Side-chain swaps in a nanobody against adenylate kinase

The target is adenylate kinase from Micrococcaceae, possibly a single domain of it: MRLVIIGPPGAGKSTQARLVASFLGLTTVSTDDILRAHVRSRTSLGVQAKMYLDTGALVPDSVTNRLVRGRLSQMVVKKGVVLDGYPRTRAQAILLDDILAASENKLDVVLQLTAHNEELLSRRLGWASQAQRSAETAETFLDRVELHQQQTREVAENYSSRGVLTSVNGMGAIEEVSDRVLKTLRERVGGSLVGDYAGLIS

The starting binder is a 116-residue nanobody: QLQLVESGGGLVQAGGSLRLSCTASGSMSVMGWFRQGPGKEREFVAPIFTSIGGTYYVDSVKGRFTISRDNAKNTLYLQMNSLKSEDTAVYYCAAFDRGSDKWGYWGKGTRVTVSS

Structure prediction before any mutation:
Amino acid sequence: MRLVIIGPPGAGKSTQARLVASFLGLTTVSTDDILRAHVRSRTSLGVQAKMYLDTGALVPDSVTNRLVRGRLSQMVVKKGVVLDGYPRTRAQAILLDDILAASENKLDVVLQLTAHNEELLSRRLGWASQAQRSAETAETFLDRVELHQQQTREVAENYSSRGVLTSVNGMGAIEEVSDRVLKTLRERVGGSLVGDYAGLIS
Amino acid sequence: QLQLVESGGGLVQAGGSLRLSCTASGSMSVMGWFRQGPGKEREFVAPIFTSIGGTYYVDSVKGRFTISRDNAKNTLYLQMNSLKSEDTAVYYCAAFDRGSDKWGYWGKGTRVTVSS
Repeated sequence: MRLVIIGPPGAGKSTQARLVASFLGLTTVSTDDILRAHVRSRTSLGVQAKMYLDTGALVPDSVTNRLVRGRLSQMVVKKGVVLDGYPRTRAQAILLDDILAASENKLDVVLQLTAHNEELLSRRLGWASQAQRSAETAETFLDRVELHQQQTREVAENYSSRGVLTSVNGMGAIEEVSDRVLKTLRERVGGSLVGDYAGLIS
Repeated sequence: QLQLVESGGGLVQAGGSLRLSCTASGSMSVMGWFRQGPGKEREFVAPIFTSIGGTYYVDSVKGRFTISRDNAKNTLYLQMNSLKSEDTAVYYCAAFDRGSDKWGYWGKGTRVTVSS
């Protein structure tokens, strides 16, 4: 199974991607993780990328596209993949289709995590009070949320028009959201690919 | 540091049952069982979600295995019924670490051997 997870900053996208990958035996393909691996290995791209990671600057799309293509060609992703942080543009969505088709694969589902801007801000402020990330204001964070929504609108519309986009409510505790994700995946791709949900009495 | 200690493994005939236990030194919201068979990669068996009581089973153990938790004892259980030789593995208890977004806490494992 091959899936993309999208969602605004603070929605818990990376956490859910890793949990889903664990539960389904998939490989997580995260743009941040790929960049860090290249930096640790001192590859040509890793040396170039280190400045971007250290300063928080945006990595050029040409670098990101090469890293994702390279990662998806590896045998470790043959059982399936959860993409986190890619695609971010319509052009990248088209490129992803070409990359998967070259291996006779297709994207099965796109999960969009949703959350209210007020909840995203509340989560951000909670993190700021507990972490060393005290420089970002509420206004700056909400601007990043709006920018993310603008950048991903075309990607979401493209996947929705193809019938592969499904929204999952990202509100609540990690386990509540993960339960909704697994339930949704079972409904969309069938129980034989995802397994069965079983309710337990605690 | 969270510590996880598994117990309850052993030798059992096919069709038999075992109950595994995992005692945790603290509370975690997402825990679960993994297993590693001879010459195989570690694979997921079942999570447990503490706040909603829900769980998920891979198809190979569905209807045969039941995961449960005793929150008062910080203990996770795996009831394994109708055991098959393919269930032979080292079974690991694990907890998800929100800080690193990984299964960051692991027990040493308990061996289950199913004889035909």

The site on the target includes two helical stretches, one running from S14 to F23 and the other from I174 to L182, with the acidic E175 and D179. A loop from D196 to L200 completes it. Residues are numbered sequentially along each chain, without an antibody numbering scheme. All structures and binding effects here are computed, and none is measured.

What does D101->L do in the binder's third binding loop, CDR3? Result: predicted binding is about the same, so the start remains the running best. Aspartate hydrogen-bonds to target T15 and rests against T15 and R18, while leucine lies against S14 and T15. The hydrogen bond seems dispensable if other contact replaces it.

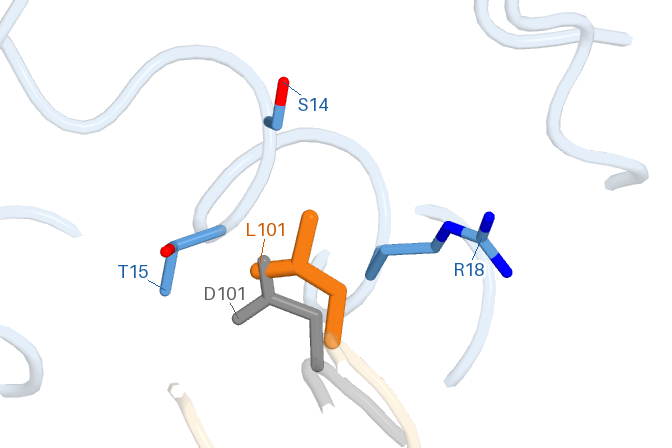
D101->L beside target S14, T15 and R18, with the old side chain gray, the new one orange and target residues blue. Throughout, dashed lines are the polar contacts of just the one model drawn; the description keeps to bonds found in a majority of the models.

How does F49->D fare at the start of the binder's CDR2? Result: it scores far below the running best. The phenylalanine spans both target helices, touching F23, E175, S178, D179 and L182, and the variant cannot be placed reliably. Aspartate probably fails by removing a broad nonpolar surface and bringing negative charge near two acids.

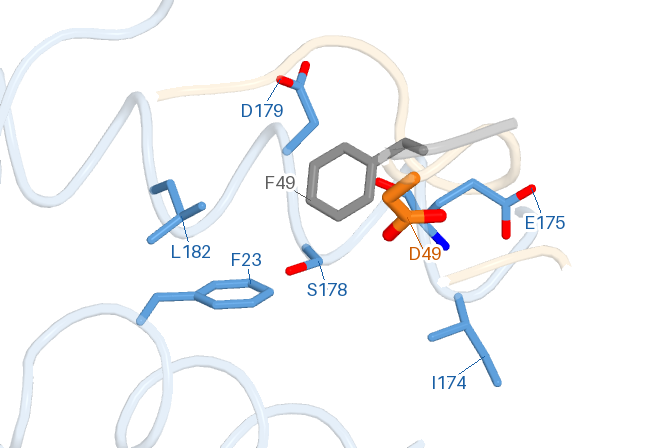
F49->D laid onto the earlier pose, with target F23, E175, D179 and L182.

What about D101->P in the binder? Result: predicted binding is weaker. The aspartate's contacts with target T15 and R18 give way to an uncertain pose. Since leucine is tolerated here, proline's constraint on the backbone is a likelier cause than the lost charge.

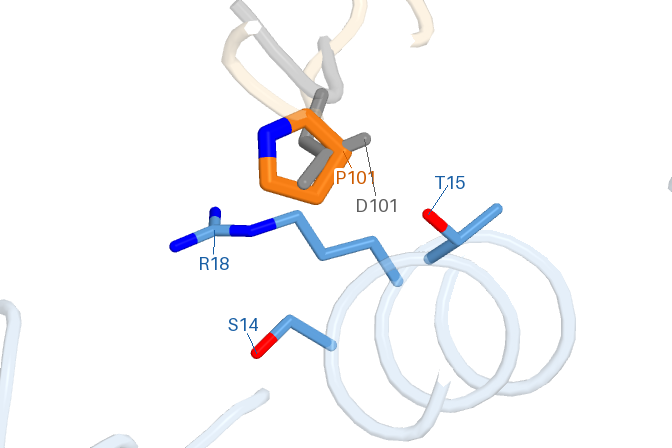
D101->P with target S14, T15 and R18.

What follows from W103->R, further along the binder's CDR3? Result: the variant is predicted to bind far worse. Tryptophan hydrogen-bonds to target S22 and covers S22 and F23, whereas arginine yields no dependable model of the complex. Arginine can also donate hydrogen bonds, so the large ring may be what is missed.

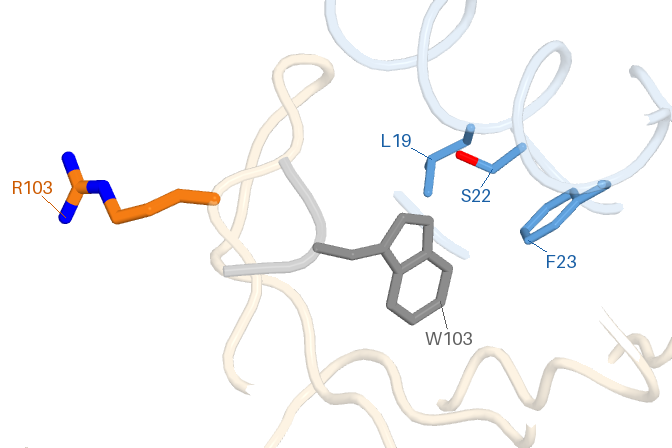
W103->R laid onto the earlier pose, with target L19, S22 and F23.

How does S51->H in the binder's CDR2 compare? Result: predicted binding is stronger, and this becomes the running best. Both side chains touch and hydrogen-bond to target E175, so the local contacts do not explain the gain. Adjustments elsewhere may contribute: binder F96 reaches target I174, and binder D101 gains a hydrogen bond to target S14 while losing its packing against R18.

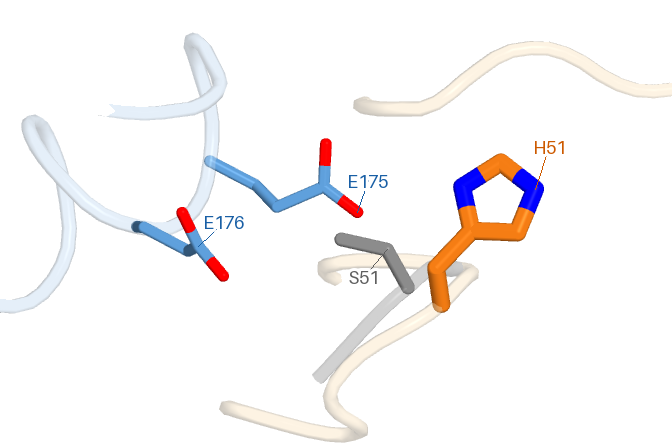
S51->H with target E175 and E176.

What does the binder swap D101->G do? Result: the predicted effect is negative. In the running best, D101 hydrogen-bonds to target S14 and T15 and has a backbone hydrogen bond with R18. Glycine only grazes R18. Together with the leucine and proline trials, this suggests a need for a side chain that reaches the helix without straining the loop.

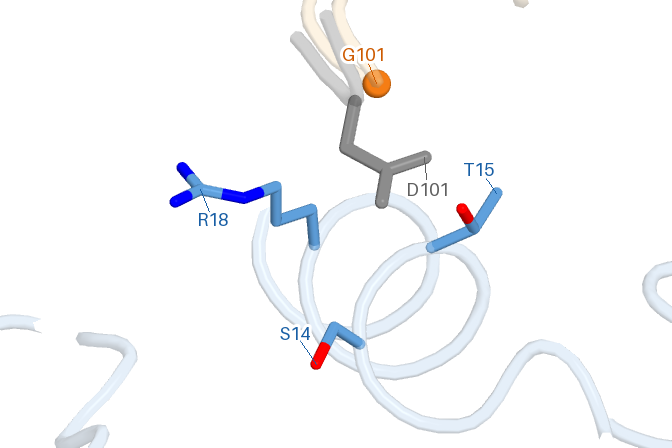
D101->G with target S14, T15 and R18.

Where does the binder land with W103->V? Result: it is far inferior by the score. No trustworthy pose remains in place of tryptophan's contacts with target S22 and F23. A small nonpolar residue fails here as a long charged one does, again pointing to the ring's size and shape.

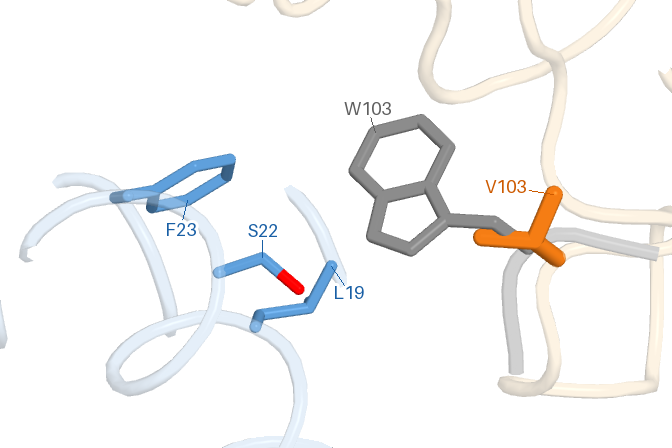
W103->V laid onto the earlier pose, with target L19, S22 and F23.

What comes of T50->V in the binder's CDR2? Result: it scores above the running best and is carried forward. Threonine has no consistent contact with the target, while valine makes a backbone hydrogen bond to target E175. Binder K62 meanwhile loses its packing against target D196. Replacing a hydroxyl with a methyl keeps the branched shape and may settle the loop so that its backbone faces the glutamate.

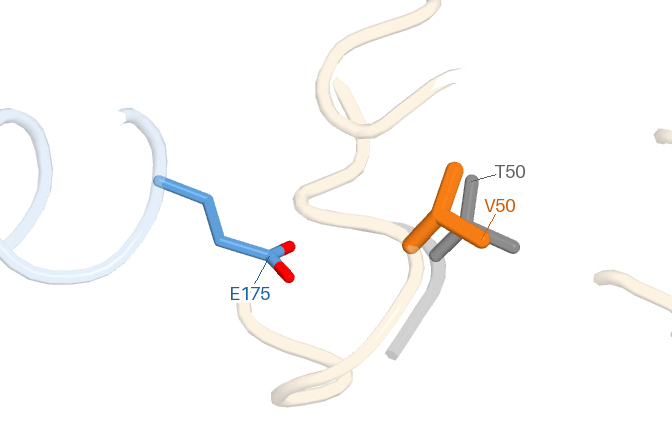
T50->V with target E175.

How about G54->A in the same binder loop? Result: the predicted effect is neutral, and the swap is not kept. Glycine brushes target Y197 and alanine brushes D179. There appears to be room for a methyl group, but little for it to do.

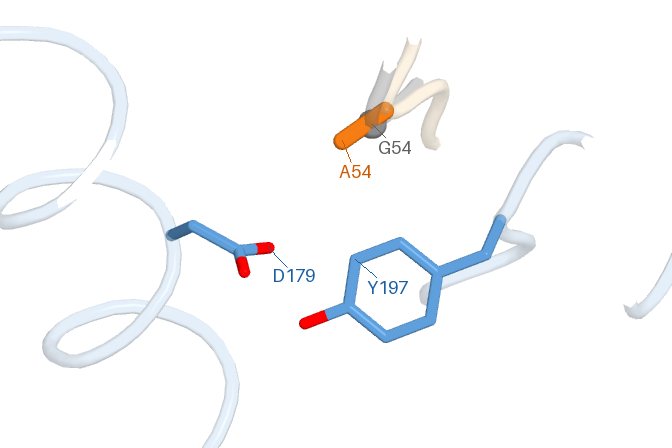
G54->A with target D179 and Y197.

What happens next door in the binder, with G53->R? Result: it is predicted to bind worse. Glycine skims target Y197, and arginine makes similarly faint contact with S202. The likelier cost lies nearby, where binder V50 and H51 lose their hydrogen bonds to target E175.

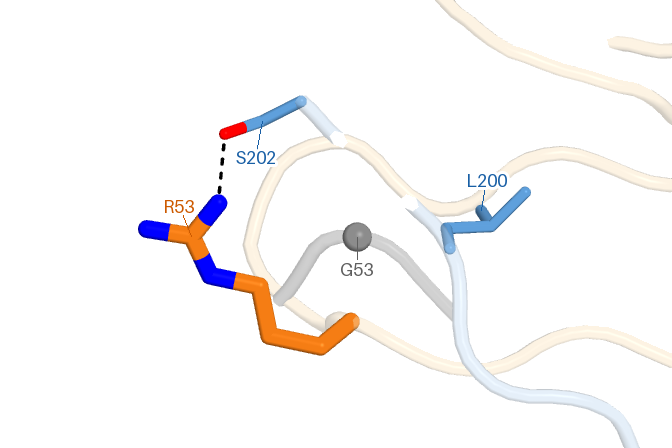
G53->R with target L200 and S202.

And G53->A at that binder position? Result: it scores below the running best. Alanine has no lasting target contact, and binder H51 again loses a hydrogen bond to target E175. With both a small and a large side chain disturbing this bond, the loop may need a backbone shape that favors glycine.

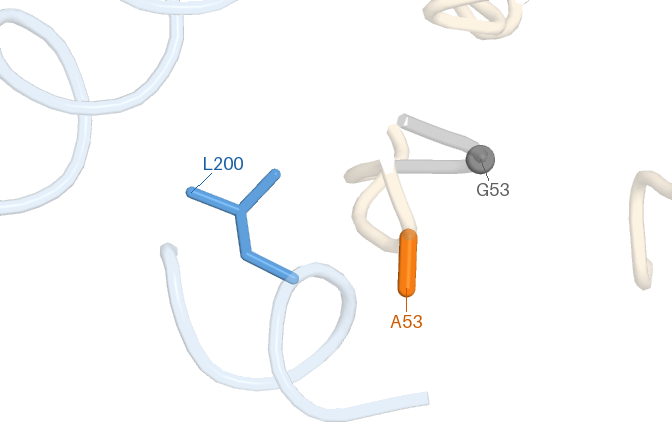
G53->A with target L200.

What does I52->F do in the binder's CDR2? Result: predicted binding is much weaker. Both residues lie against target E175, E176 and D179, but the surroundings change. Binder T55 and Y56 gain hydrogen bonds to the target backbone, while binder V30, F49 and Y56 lose packing against target E175, D179 and L182, respectively. The bulkier ring may spoil the fit along that helix.

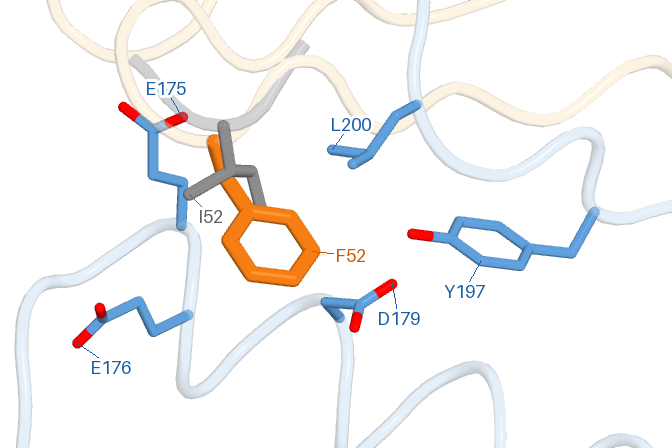
I52->F with target E175, E176, D179, Y197 and L200.

How does the binder fare with I52->T? Result: the predicted effect is strongly negative. Of isoleucine's target partners, threonine keeps only E175. The pose shifts, binder F49 loses target S178 and D179, and binder D59 comes near the like-charged target D196. Position 52 seems to need both isoleucine's shape and its nonpolar character.

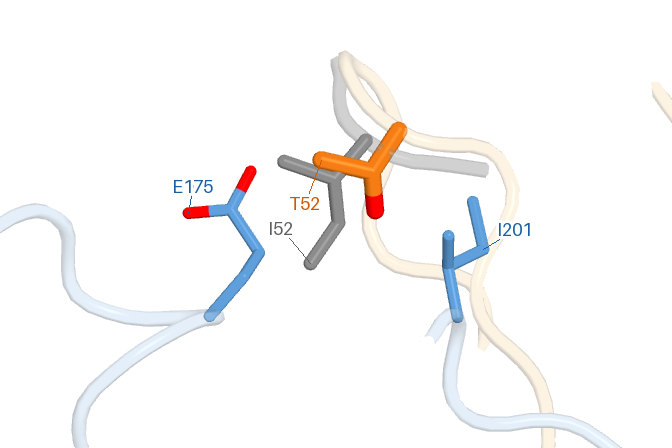
I52->T with target E175 and I201, the old binder laid onto the new pose.

What is the effect of V50->L in the binder? Result: the variant is inferior by the score. The backbone hydrogen bond to target E175 survives, but binder V30 loses contact with E175 and binder W103 with target L19. The longer side chain may alter how the binder seats.

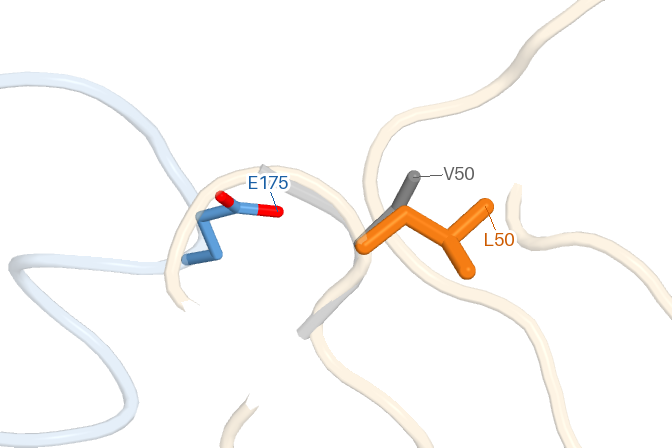
V50->L with target E175.

What does Y56->T do, just past the binder's CDR2? Result: it is predicted to bind better and becomes the running best. Tyrosine hydrogen-bonds to target D179 and Y197 and touches L182, L193 and G195. In a shifted pose, threonine instead hydrogen-bonds to the backbone of target F23 and nestles against F23 and Y197. Among other changes, binder F49 trades target D179 for Y197, and binder V30 trades target E175 for L19. The gain may come from this overall reseating as much as from the new bond.

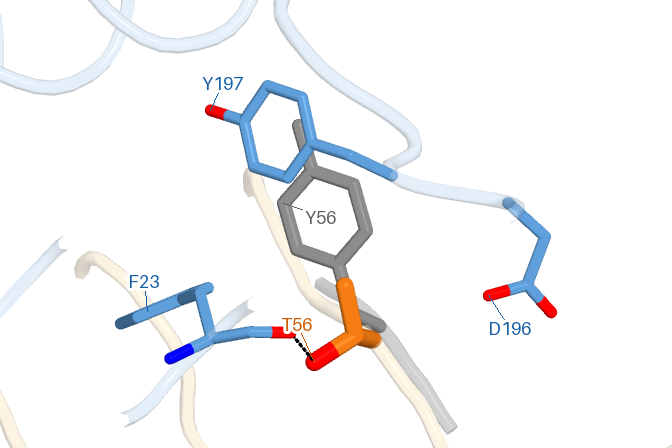
Y56->T with target F23, D196 and Y197, the old binder laid onto the new pose.

How does P47->L in the binder's framework turn out? Result: it scores far below the running best. Proline sits against target F23, and with leucine the binder's placement is uncertain. The compact, rigid ring may suit a tight space or help to position nearby binder F49.

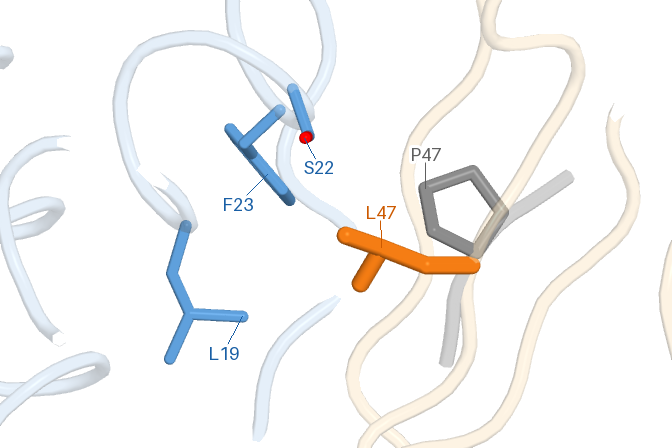
P47->L with target L19, S22 and F23.

What about V50->H in the binder? Result: predicted binding is far weaker. The backbone bond to target E175 persists, but the pose moves, and binder S29, V30 and F49 lose target E175, L19 and L182, respectively. New contacts, including a salt bridge from binder E41 to target K79, apparently do not compensate. As with leucine, extra bulk seems to disturb the fit.

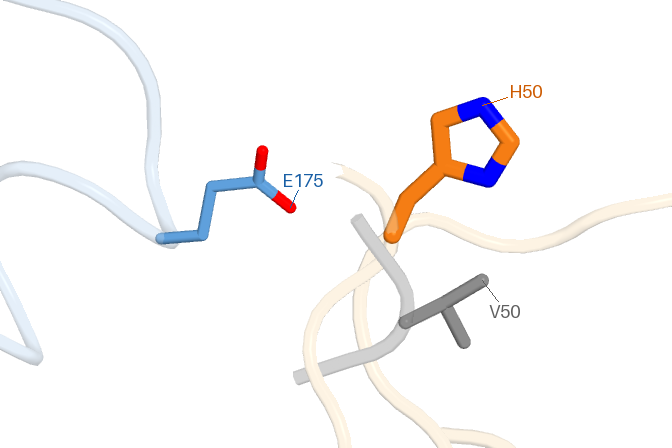
V50->H with target E175.

How does T55->A in the binder's CDR2 compare? Result: it scores about level with the running best and is not kept. Threonine's backbone hydrogen-bonds to the backbone of target A198, whereas alanine has only glancing contact with F23, D196, Y197 and A198. A new contact between binder V30 and target F23 may offset the loss.

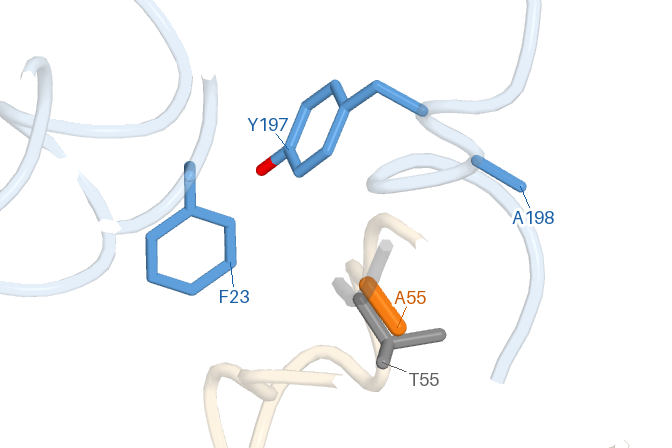
T55->A with target F23, Y197 and A198.

The best design of the series carries T50->V, S51->H and Y56->T, and it scores far above the start: QLQLVESGGGLVQAGGSLRLSCTASGSMSVMGWFRQGPGKEREFVAPIFVHIGGTTYVDSVKGRFTISRDNAKNTLYLQMNSLKSEDTAVYYCAAFDRGSDKWGYWGKGTRVTVSS

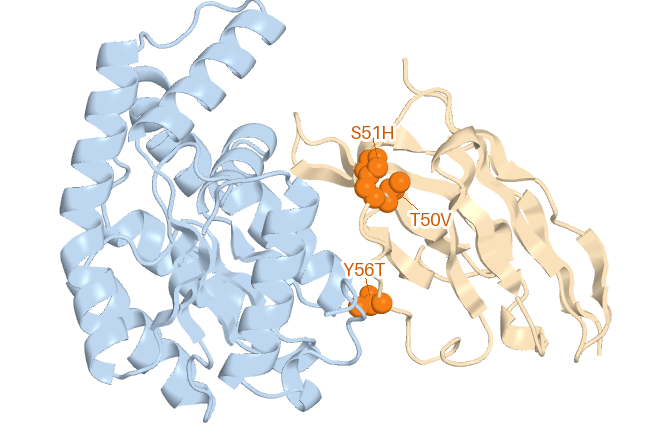
The whole final complex, with the target pale blue, the binder pale orange and the side chains that differ from the start as orange spheres.

Against this target, the predictions favor a binder that keeps aromatic F49 bridging the two helices, compact P47 against target F23, and W103 at target S22. They also favor a CDR2 that offers hydrogen bonds to target E175, with small, branched valine at 50, histidine at 51, nonpolar isoleucine at 52 and glycine at 53. At binder position 56, a short threonine beside target F23 and Y197 is preferred to tyrosine.

There is some freedom at binder positions 54 and 55, which each accept alanine, and at 101, where aspartate or leucine can meet target T15. The predictions argue against replacing the rings at 47, 49 and 103, adding bulk at 50 or 53, making 52 aromatic or small and polar, and putting glycine or proline at 101.